# Editing a minibinder against cytochrome c

The target was a cytochrome c from Sinomicrobium, a member of a family of heme proteins known for carrying electrons.

Target sequence, possibly one domain of the protein: MVTACKNSAEKKDTKMSVTTGEDGTKPGERKQESTSYPEGEKIYRQYCATCHQANGSGVPNLNPPLHKTDYVTGDKTRLIAIVLNGSDSGLEVNGQTYANVMPPHGFLDDRQVAQVLSYIRTSFGNTAGPVAKEEVRAVRDSK

Starting design, a 92-residue minibinder: SQSKMFNILVKYYKNMDEKMKEYFGEAPEEVKDKLEKGEISKKELIKAAEKSLKLLKKKLEELKKAKDEPKITMAKQFINMNENLKKLLEKQ

The target's site combined helical residues (Arg45, Gln46, Tyr47, Thr50 and Cys51) with loop residues (Gln53, Val59 through Asn63, Ala99 through Val101, Pro103, Pro104 and Phe107). The binder faced it with helices 1 and 4.

All structures and binding effects described here were predicted, and none was measured. Each round applied a pair of edits to the running best, the best binder design up to that point, and was compared against it.

## Round 1: Phe78 to Ala and Leu85 to Lys

Upon changing Phe78 to Ala and Leu85 to Lys, the complex was predicted to form less readily. On helix 4, Phe78 had rested against target Thr50, while Leu85 had only grazed target Leu62. The variant could not be placed reliably on the target, but removing a large ring and putting a charge near a leucine may both have cost nonpolar contact. The starting design remained the running best.

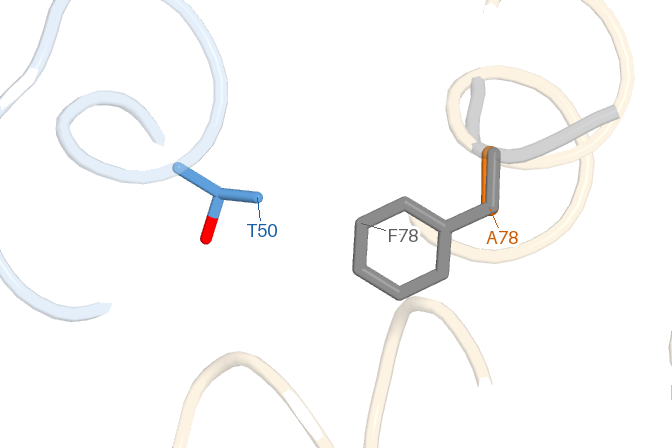
Phe78 to Ala beside target Thr50, with the old side chain in gray, the new one in orange and target residues in blue. In every panel, a dashed line is a polar contact in that particular model; some don't hold up in repeat predictions, and the text doesn't count them.

## Round 2: Met5 to Ile and Lys19 to Gln

Scoring Met5 to Ile with Lys19 to Gln suggested poorer predicted binding. On helix 1, Met5 had lain against target Pro60 and Lys19 against target Thr50. Both replacements were shorter and perhaps reached less well, though no dependable model of the complex emerged to show it. Neither edit was kept.

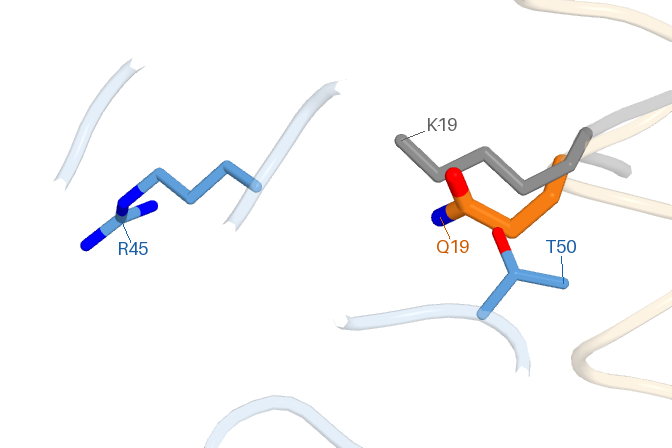
Lys19 to Gln, with target Arg45 and Thr50.

## Round 3: Met5 to Ser and Asn80 to Val

The call for Met5 to Ser with Asn80 to Val was that predicted binding stayed about flat. Ser5 gave up methionine's contact with target Pro60, as did the binder's nearby Ile8. On helix 4, Val80 settled against target Asn100, which Asn80 had only brushed. The loss and gain may have cancelled, or both may have mattered little. The running best did not change.

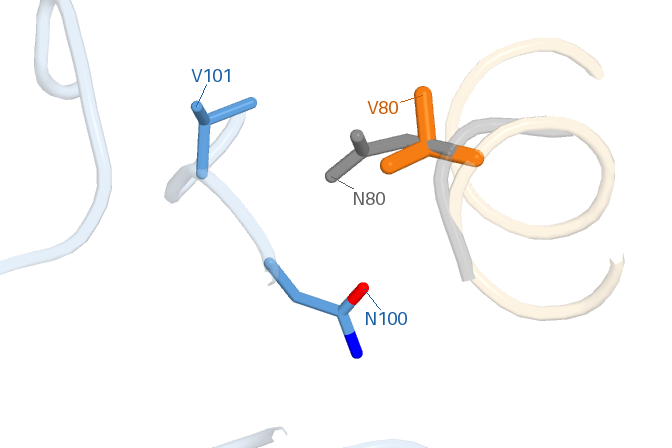
Asn80 to Val, with target Asn100 and Val101.

## Round 4: Glu69 to Lys and Asn80 to Gln

What Glu69 to Lys and Asn80 to Gln did was boost predicted binding. Position 69, on helix 4, made no lasting target contact with either side chain. Gln80, one methylene longer than asparagine, fitted against target Asn100 and Val101 and hydrogen-bonded to the Val101 backbone. That extra reach plausibly helped, although the charge reversal at 69 could also have contributed. Binder Ile8 lost its packing against target Pro60. Both edits were carried forward.

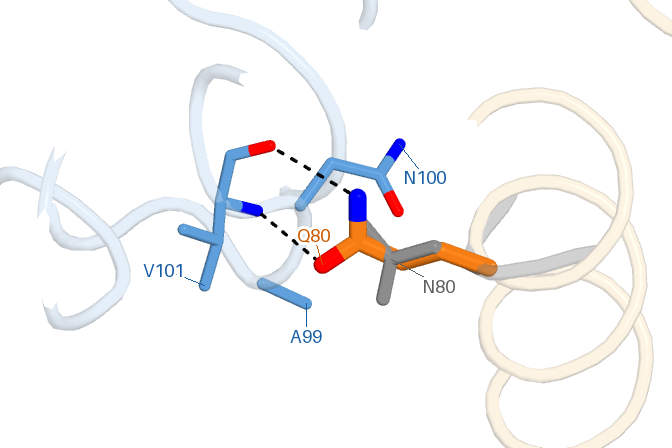
Asn80 to Gln, with target Ala99, Asn100 and Val101.

## Round 5: Met16 to Pro and Leu88 to Phe

With Met16 changed to Pro and Leu88 to Phe, the complex was expected to form far less readily. Met16 had lightly touched target Thr50, and Leu88, on helix 4, had leaned on target Asn61 and Leu62. The variant's placement was uncertain. Proline lacks the backbone hydrogen-bond donor that a helix uses, so damage to helix 1 was a likely cause, though the phenylalanine's effect could not be separated. Both edits were dropped.

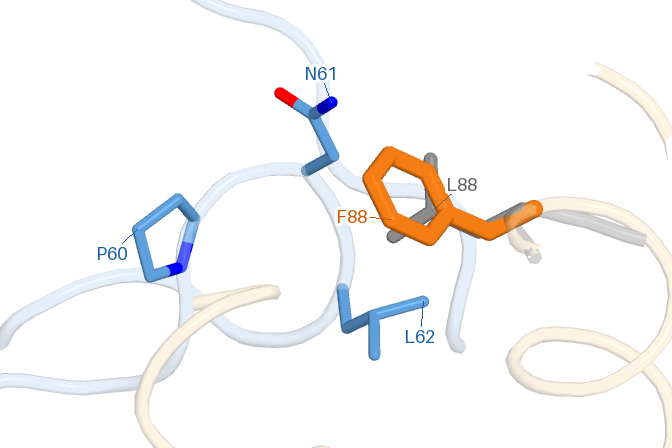
Leu88 to Phe, overlaid on the earlier design's pose, with target Pro60, Asn61 and Leu62.

## Round 6: Tyr12 to Arg and Gln77 to Trp

Modelling Tyr12 to Arg with Gln77 to Trp suggested much poorer binding. Tyr12, on helix 1, had done two jobs, covering target Val59 and Leu62 while hydrogen-bonding to target Asn63 and Asn100. Gln77, on helix 4, had nestled against target Cys51 and Pro103. No trustworthy arrangement was found for the variant. Arginine probably matched tyrosine's flat ring poorly, and tryptophan may have been too bulky. The pair was discarded.

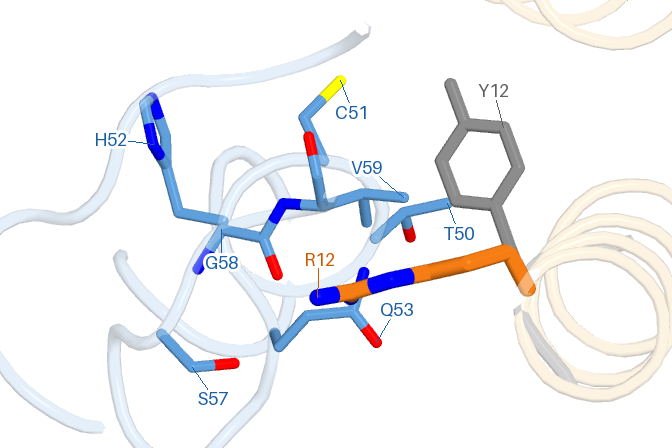
Tyr12 to Arg, overlaid on the earlier design's pose, with target residues including Thr50, Gln53 and Val59.

## Round 7: Asn84 to Thr and Leu88 to Tyr

For Asn84 to Thr with Leu88 to Tyr, the computed call was that binding went up. Thr84, on helix 4, preserved asparagine's contact with target Ala99 and its hydrogen bond to target Asn100, and added packing against Asn100. Threonine's hydroxyl and methyl groups seemed suited to this partly polar spot. Tyr88 stayed against target Asn61 but lost leucine's contact with target Leu62. Both edits entered the running best, their separate contributions unknown.

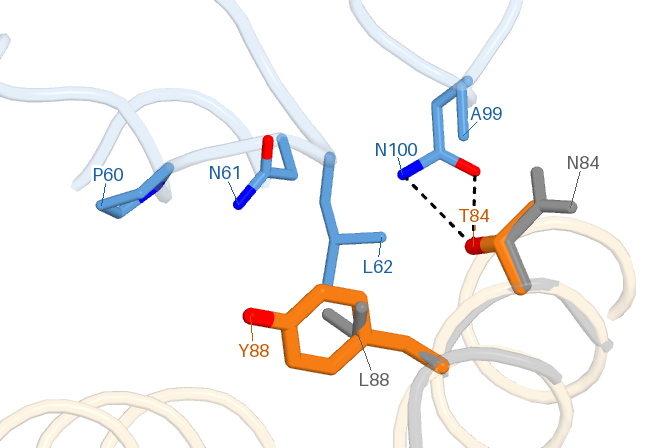
Asn84 to Thr and Leu88 to Tyr, with target Pro60, Asn61, Leu62, Ala99 and Asn100.

## Round 8: Tyr12 to Asn and Leu85 to Phe

Tyr12 to Asn and Leu85 to Phe basically cut predicted binding by a wide margin. Asn12 still met target Val59, but lost the packing against Leu62 and the hydrogen bonds to Asn63 and Asn100. Phe85, like leucine, only skimmed target Leu62, and binder Lys19 gained contact with target Thr50. The shortened side chain at 12 was the likelier cause. Neither edit was retained.

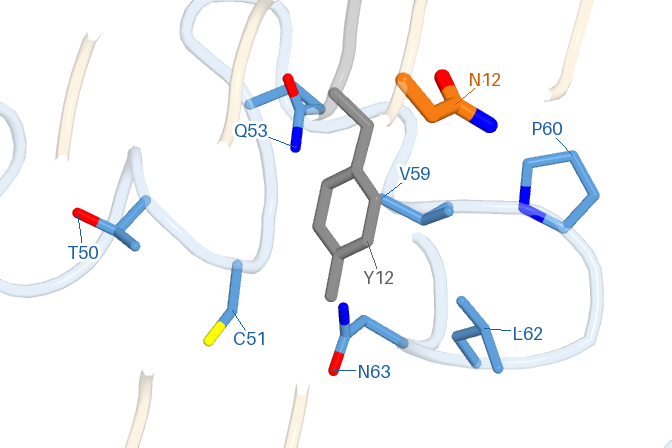
Tyr12 to Asn, with target residues including Val59, Leu62 and Asn63.

## Round 9: Tyr23 to Leu and Pro70 to Ala

Upon changing Tyr23 to Leu and Pro70 to Ala, the modelled complex formed more readily. Tyr23, on helix 1, had touched target Gln46 and Tyr47 and hydrogen-bonded to the Gln46 backbone, whereas Leu23 made no consistent contact. Binder Lys19 also lost its bond to the target Arg45 backbone. Ala70, however, kept proline's contact with target Phe107 and added Tyr47. Alanine may also have steadied helix 4, since contacts alone did not clearly explain the gain. Both edits were carried forward.

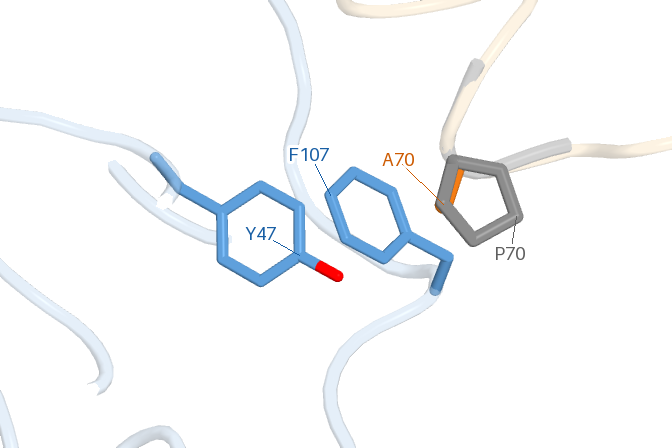
Pro70 to Ala, with target Tyr47 and Phe107.

## Round 10: Phe78 to Ser and Met81 to Gln

Scoring Phe78 to Ser with Met81 to Gln pointed to far poorer predicted binding. These helix 4 residues had both covered target Thr50, with Met81 extending to Cys51. The new contacts could not be established, but polar replacements probably weakened a hydrophobic patch. The running best stood.

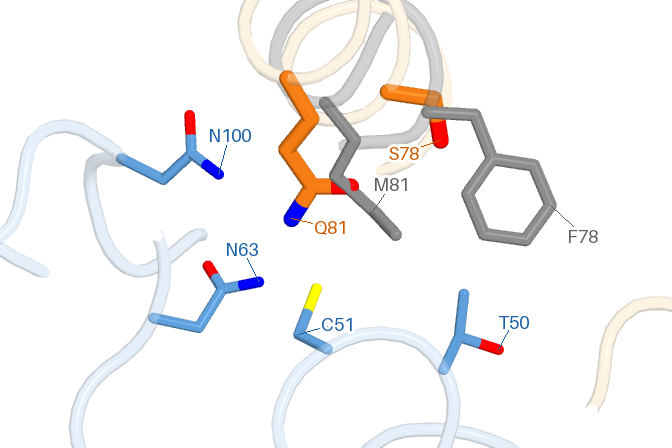
Met81 to Gln and Phe78 to Ser, with target Thr50, Cys51, Asn63 and Asn100.

## Round 11: Ile8 to Val and Gln80 to Leu

The call for Ile8 to Val with Gln80 to Leu was that predicted binding went sharply down. Position 8, on helix 1, only grazed target Val59 and Pro60 before and after. Leu80 lost glutamine's close fit against target Asn100 and Val101, and its nonpolar side chain could not bond to the Val101 backbone. This supported the idea that position 80 benefited from a polar tip with enough reach. Both edits were set aside.

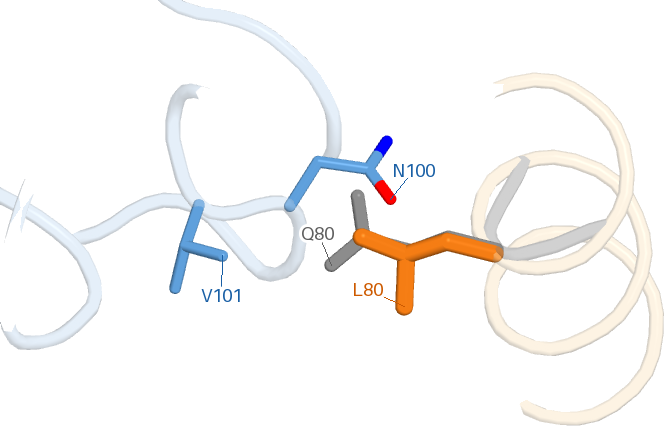
Gln80 to Leu, with the old binder overlaid on the new pose, beside target Asn100 and Val101.

## Round 12: Ala70 to Val and Thr84 to Leu

What Ala70 to Val and Thr84 to Leu did was greatly reduce computed binding. Ala70 had sat against target Tyr47 and Phe107, and Thr84 against target Ala99 and Asn100. The variant found no well-defined position. Both replacements added bulk, valine favors helices less than alanine, and leucine has no hydroxyl to offer Asn100, so several causes were possible. Neither edit was kept.

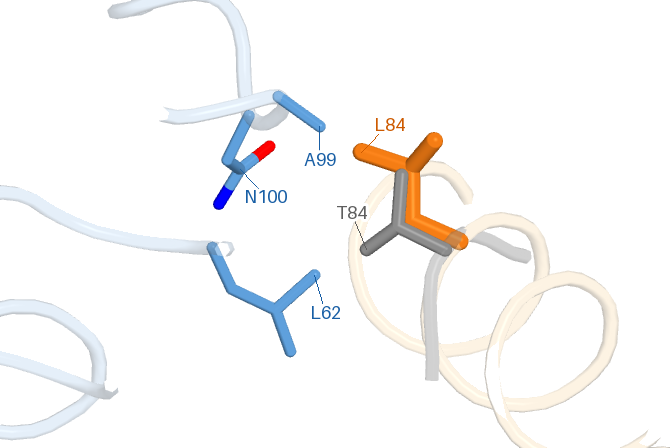
Thr84 to Leu, with target Leu62, Ala99 and Asn100.

## Round 13: Phe78 to Met and Gln80 to Glu

After Phe78 to Met and Gln80 to Glu, the complex was predicted to form less readily. Met78 did not maintain the ring's contact with target Thr50. Glu80 kept its packing and backbone hydrogen bond at target Val101 but let go of Asn100. Elsewhere, binder Asn15 gained a hydrogen bond to target Gln53, and binder Lys19 traded packing against target Gln46 for bonds to the Arg45 and Gln46 backbones. The added bonds apparently did not offset the lost packing or the new charge, and the pair was dropped.

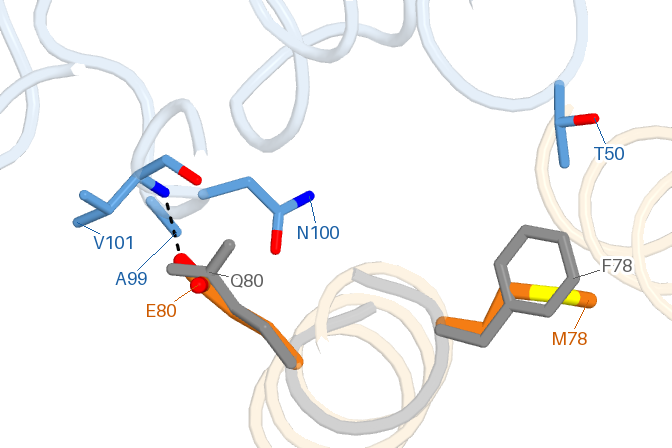
Gln80 to Glu and Phe78 to Met, with target Thr50, Ala99, Asn100 and Val101.

## Round 14: Tyr12 to Thr and Gln80 to His

Modelling Tyr12 to Thr with Gln80 to His suggested far weaker binding. No reliable complex was available to inspect. Threonine was probably too short to span target Val59, Leu62, Asn63 and Asn100 as tyrosine had, and histidine's rigid ring may have missed glutamine's bond to the target Val101 backbone. The running best was unchanged.

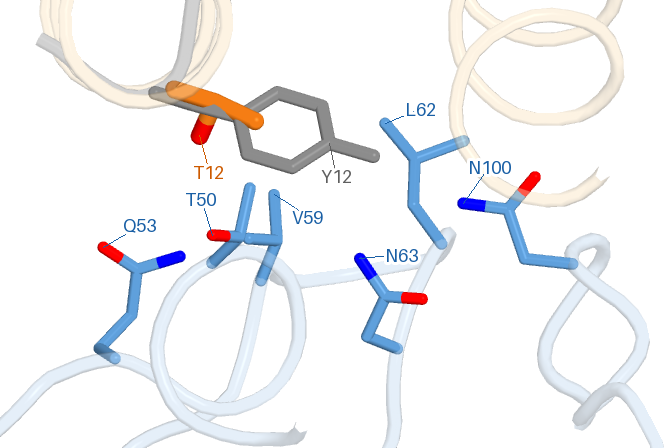
Tyr12 to Thr, with target residues including Val59, Leu62, Asn63 and Asn100.

## Round 15: Met74 to Phe and Phe78 to Asn

For Met74 to Phe with Phe78 to Asn, the call was a steep drop in predicted binding. Met74, on helix 4, had lain against target Tyr47, and Phe78 against target Thr50. The variant's contacts were unresolved, but the result fitted a pattern: every pair that removed Phe78 fared worse. These edits were discarded too.

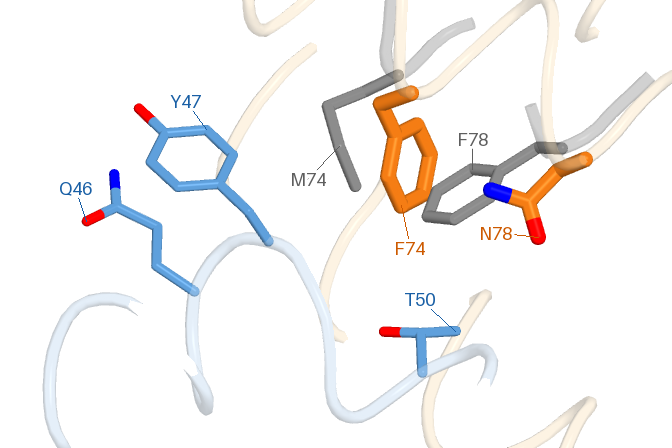
Met74 to Phe and Phe78 to Asn, overlaid on the earlier design's pose, with target Gln46, Tyr47 and Thr50.

## Round 16: Asn15 to Asp and Asp17 to Val

Asn15 to Asp and Asp17 to Val, both on helix 1, basically raised predicted binding. Asn15 had just brushed target Gln53, and Asp15 brushed both Gln53 and Thr50. Position 17 had no stable target contact in either form, and binder Lys19 lost its packing against target Gln46. The contacts did not explain the improvement. Both edits joined the running best.

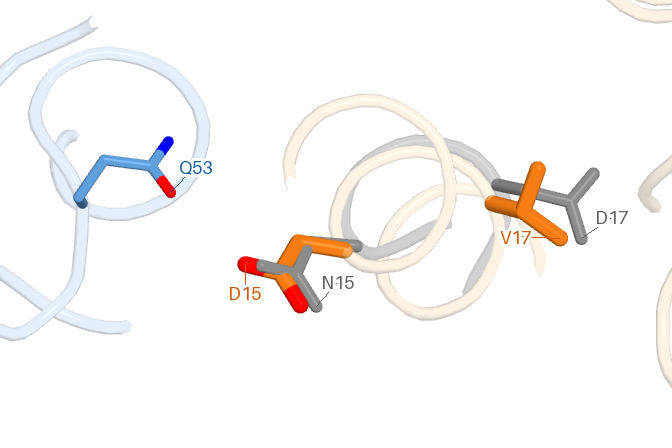
Asn15 to Asp and Asp17 to Val, with target Gln53.

## Round 17: Met74 to Phe and Gln77 to Met

Upon changing Met74 to Phe and Gln77 to Met, the complex was expected to form less readily. Phe74 still met target Tyr47, and Met77 still met target Cys51 and Pro103. Binder Lys19 gained a hydrogen bond to the target Gln46 backbone, but binder Met16 and Ala70 lost their packing against target Thr50 and Tyr47, respectively. The edits may have disturbed the surrounding fit, and neither was kept.

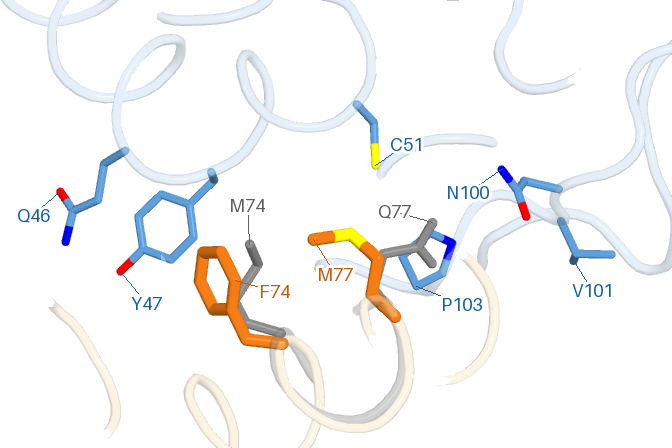
Gln77 to Met and Met74 to Phe, with target residues including Tyr47, Cys51 and Pro103.

## The final design and what the target wants

The overall best design came from round 16. It combined Asn15 to Asp, Asp17 to Val, Tyr23 to Leu, Glu69 to Lys, Pro70 to Ala, Asn80 to Gln, Asn84 to Thr and Leu88 to Tyr. Its predicted binding was far better than the starting design's, and its interface was modelled with confidence.

Final sequence: SQSKMFNILVKYYKDMVEKMKELFGEAPEEVKDKLEKGEISKKELIKAAEKSLKLLKKKLEELKKAKDKAKITMAKQFIQMNETLKKYLEKQ

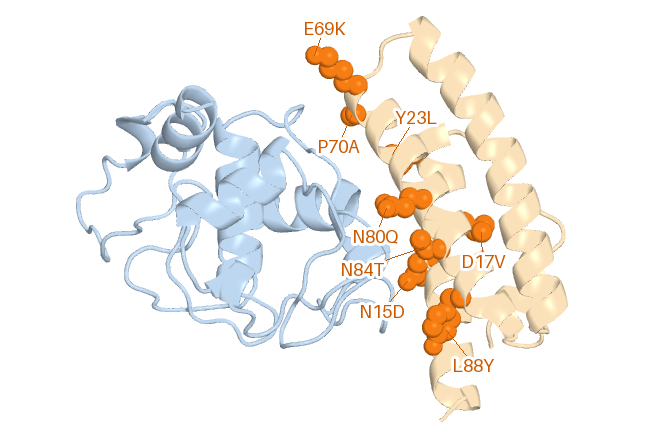
The whole final complex, with the target in pale blue, the binder in pale orange and side chains that differ from the start as orange spheres.

The predictions favored an interface carried mainly by helix 4, with nonpolar side chains facing the target's helical residues: Met74 against Tyr47, Phe78 against Thr50, and Met81 against Thr50 and Cys51. Alongside them, a small Ala70 met target Tyr47 and Phe107, while the uncharged polar Thr73 and Gln77 lay against target Pro103.

Toward the target's loops, the predictions favored side chains that could both pack and hydrogen-bond. Tyr12 covered target Val59 and Leu62 while bonding to Asn63. Gln80 reached the target Val101 backbone, Thr84 engaged target Asn100, and Tyr88 engaged target Asn61.

Because edits came in pairs, preferences at single positions remained inferences. With that limit, the predictions argued against giving up the rings at 12 and 78, making the patch at 78 and 81 polar, placing leucine at 80 or 84, adding bulk at 70, 74 or 77, and putting proline within helix 1.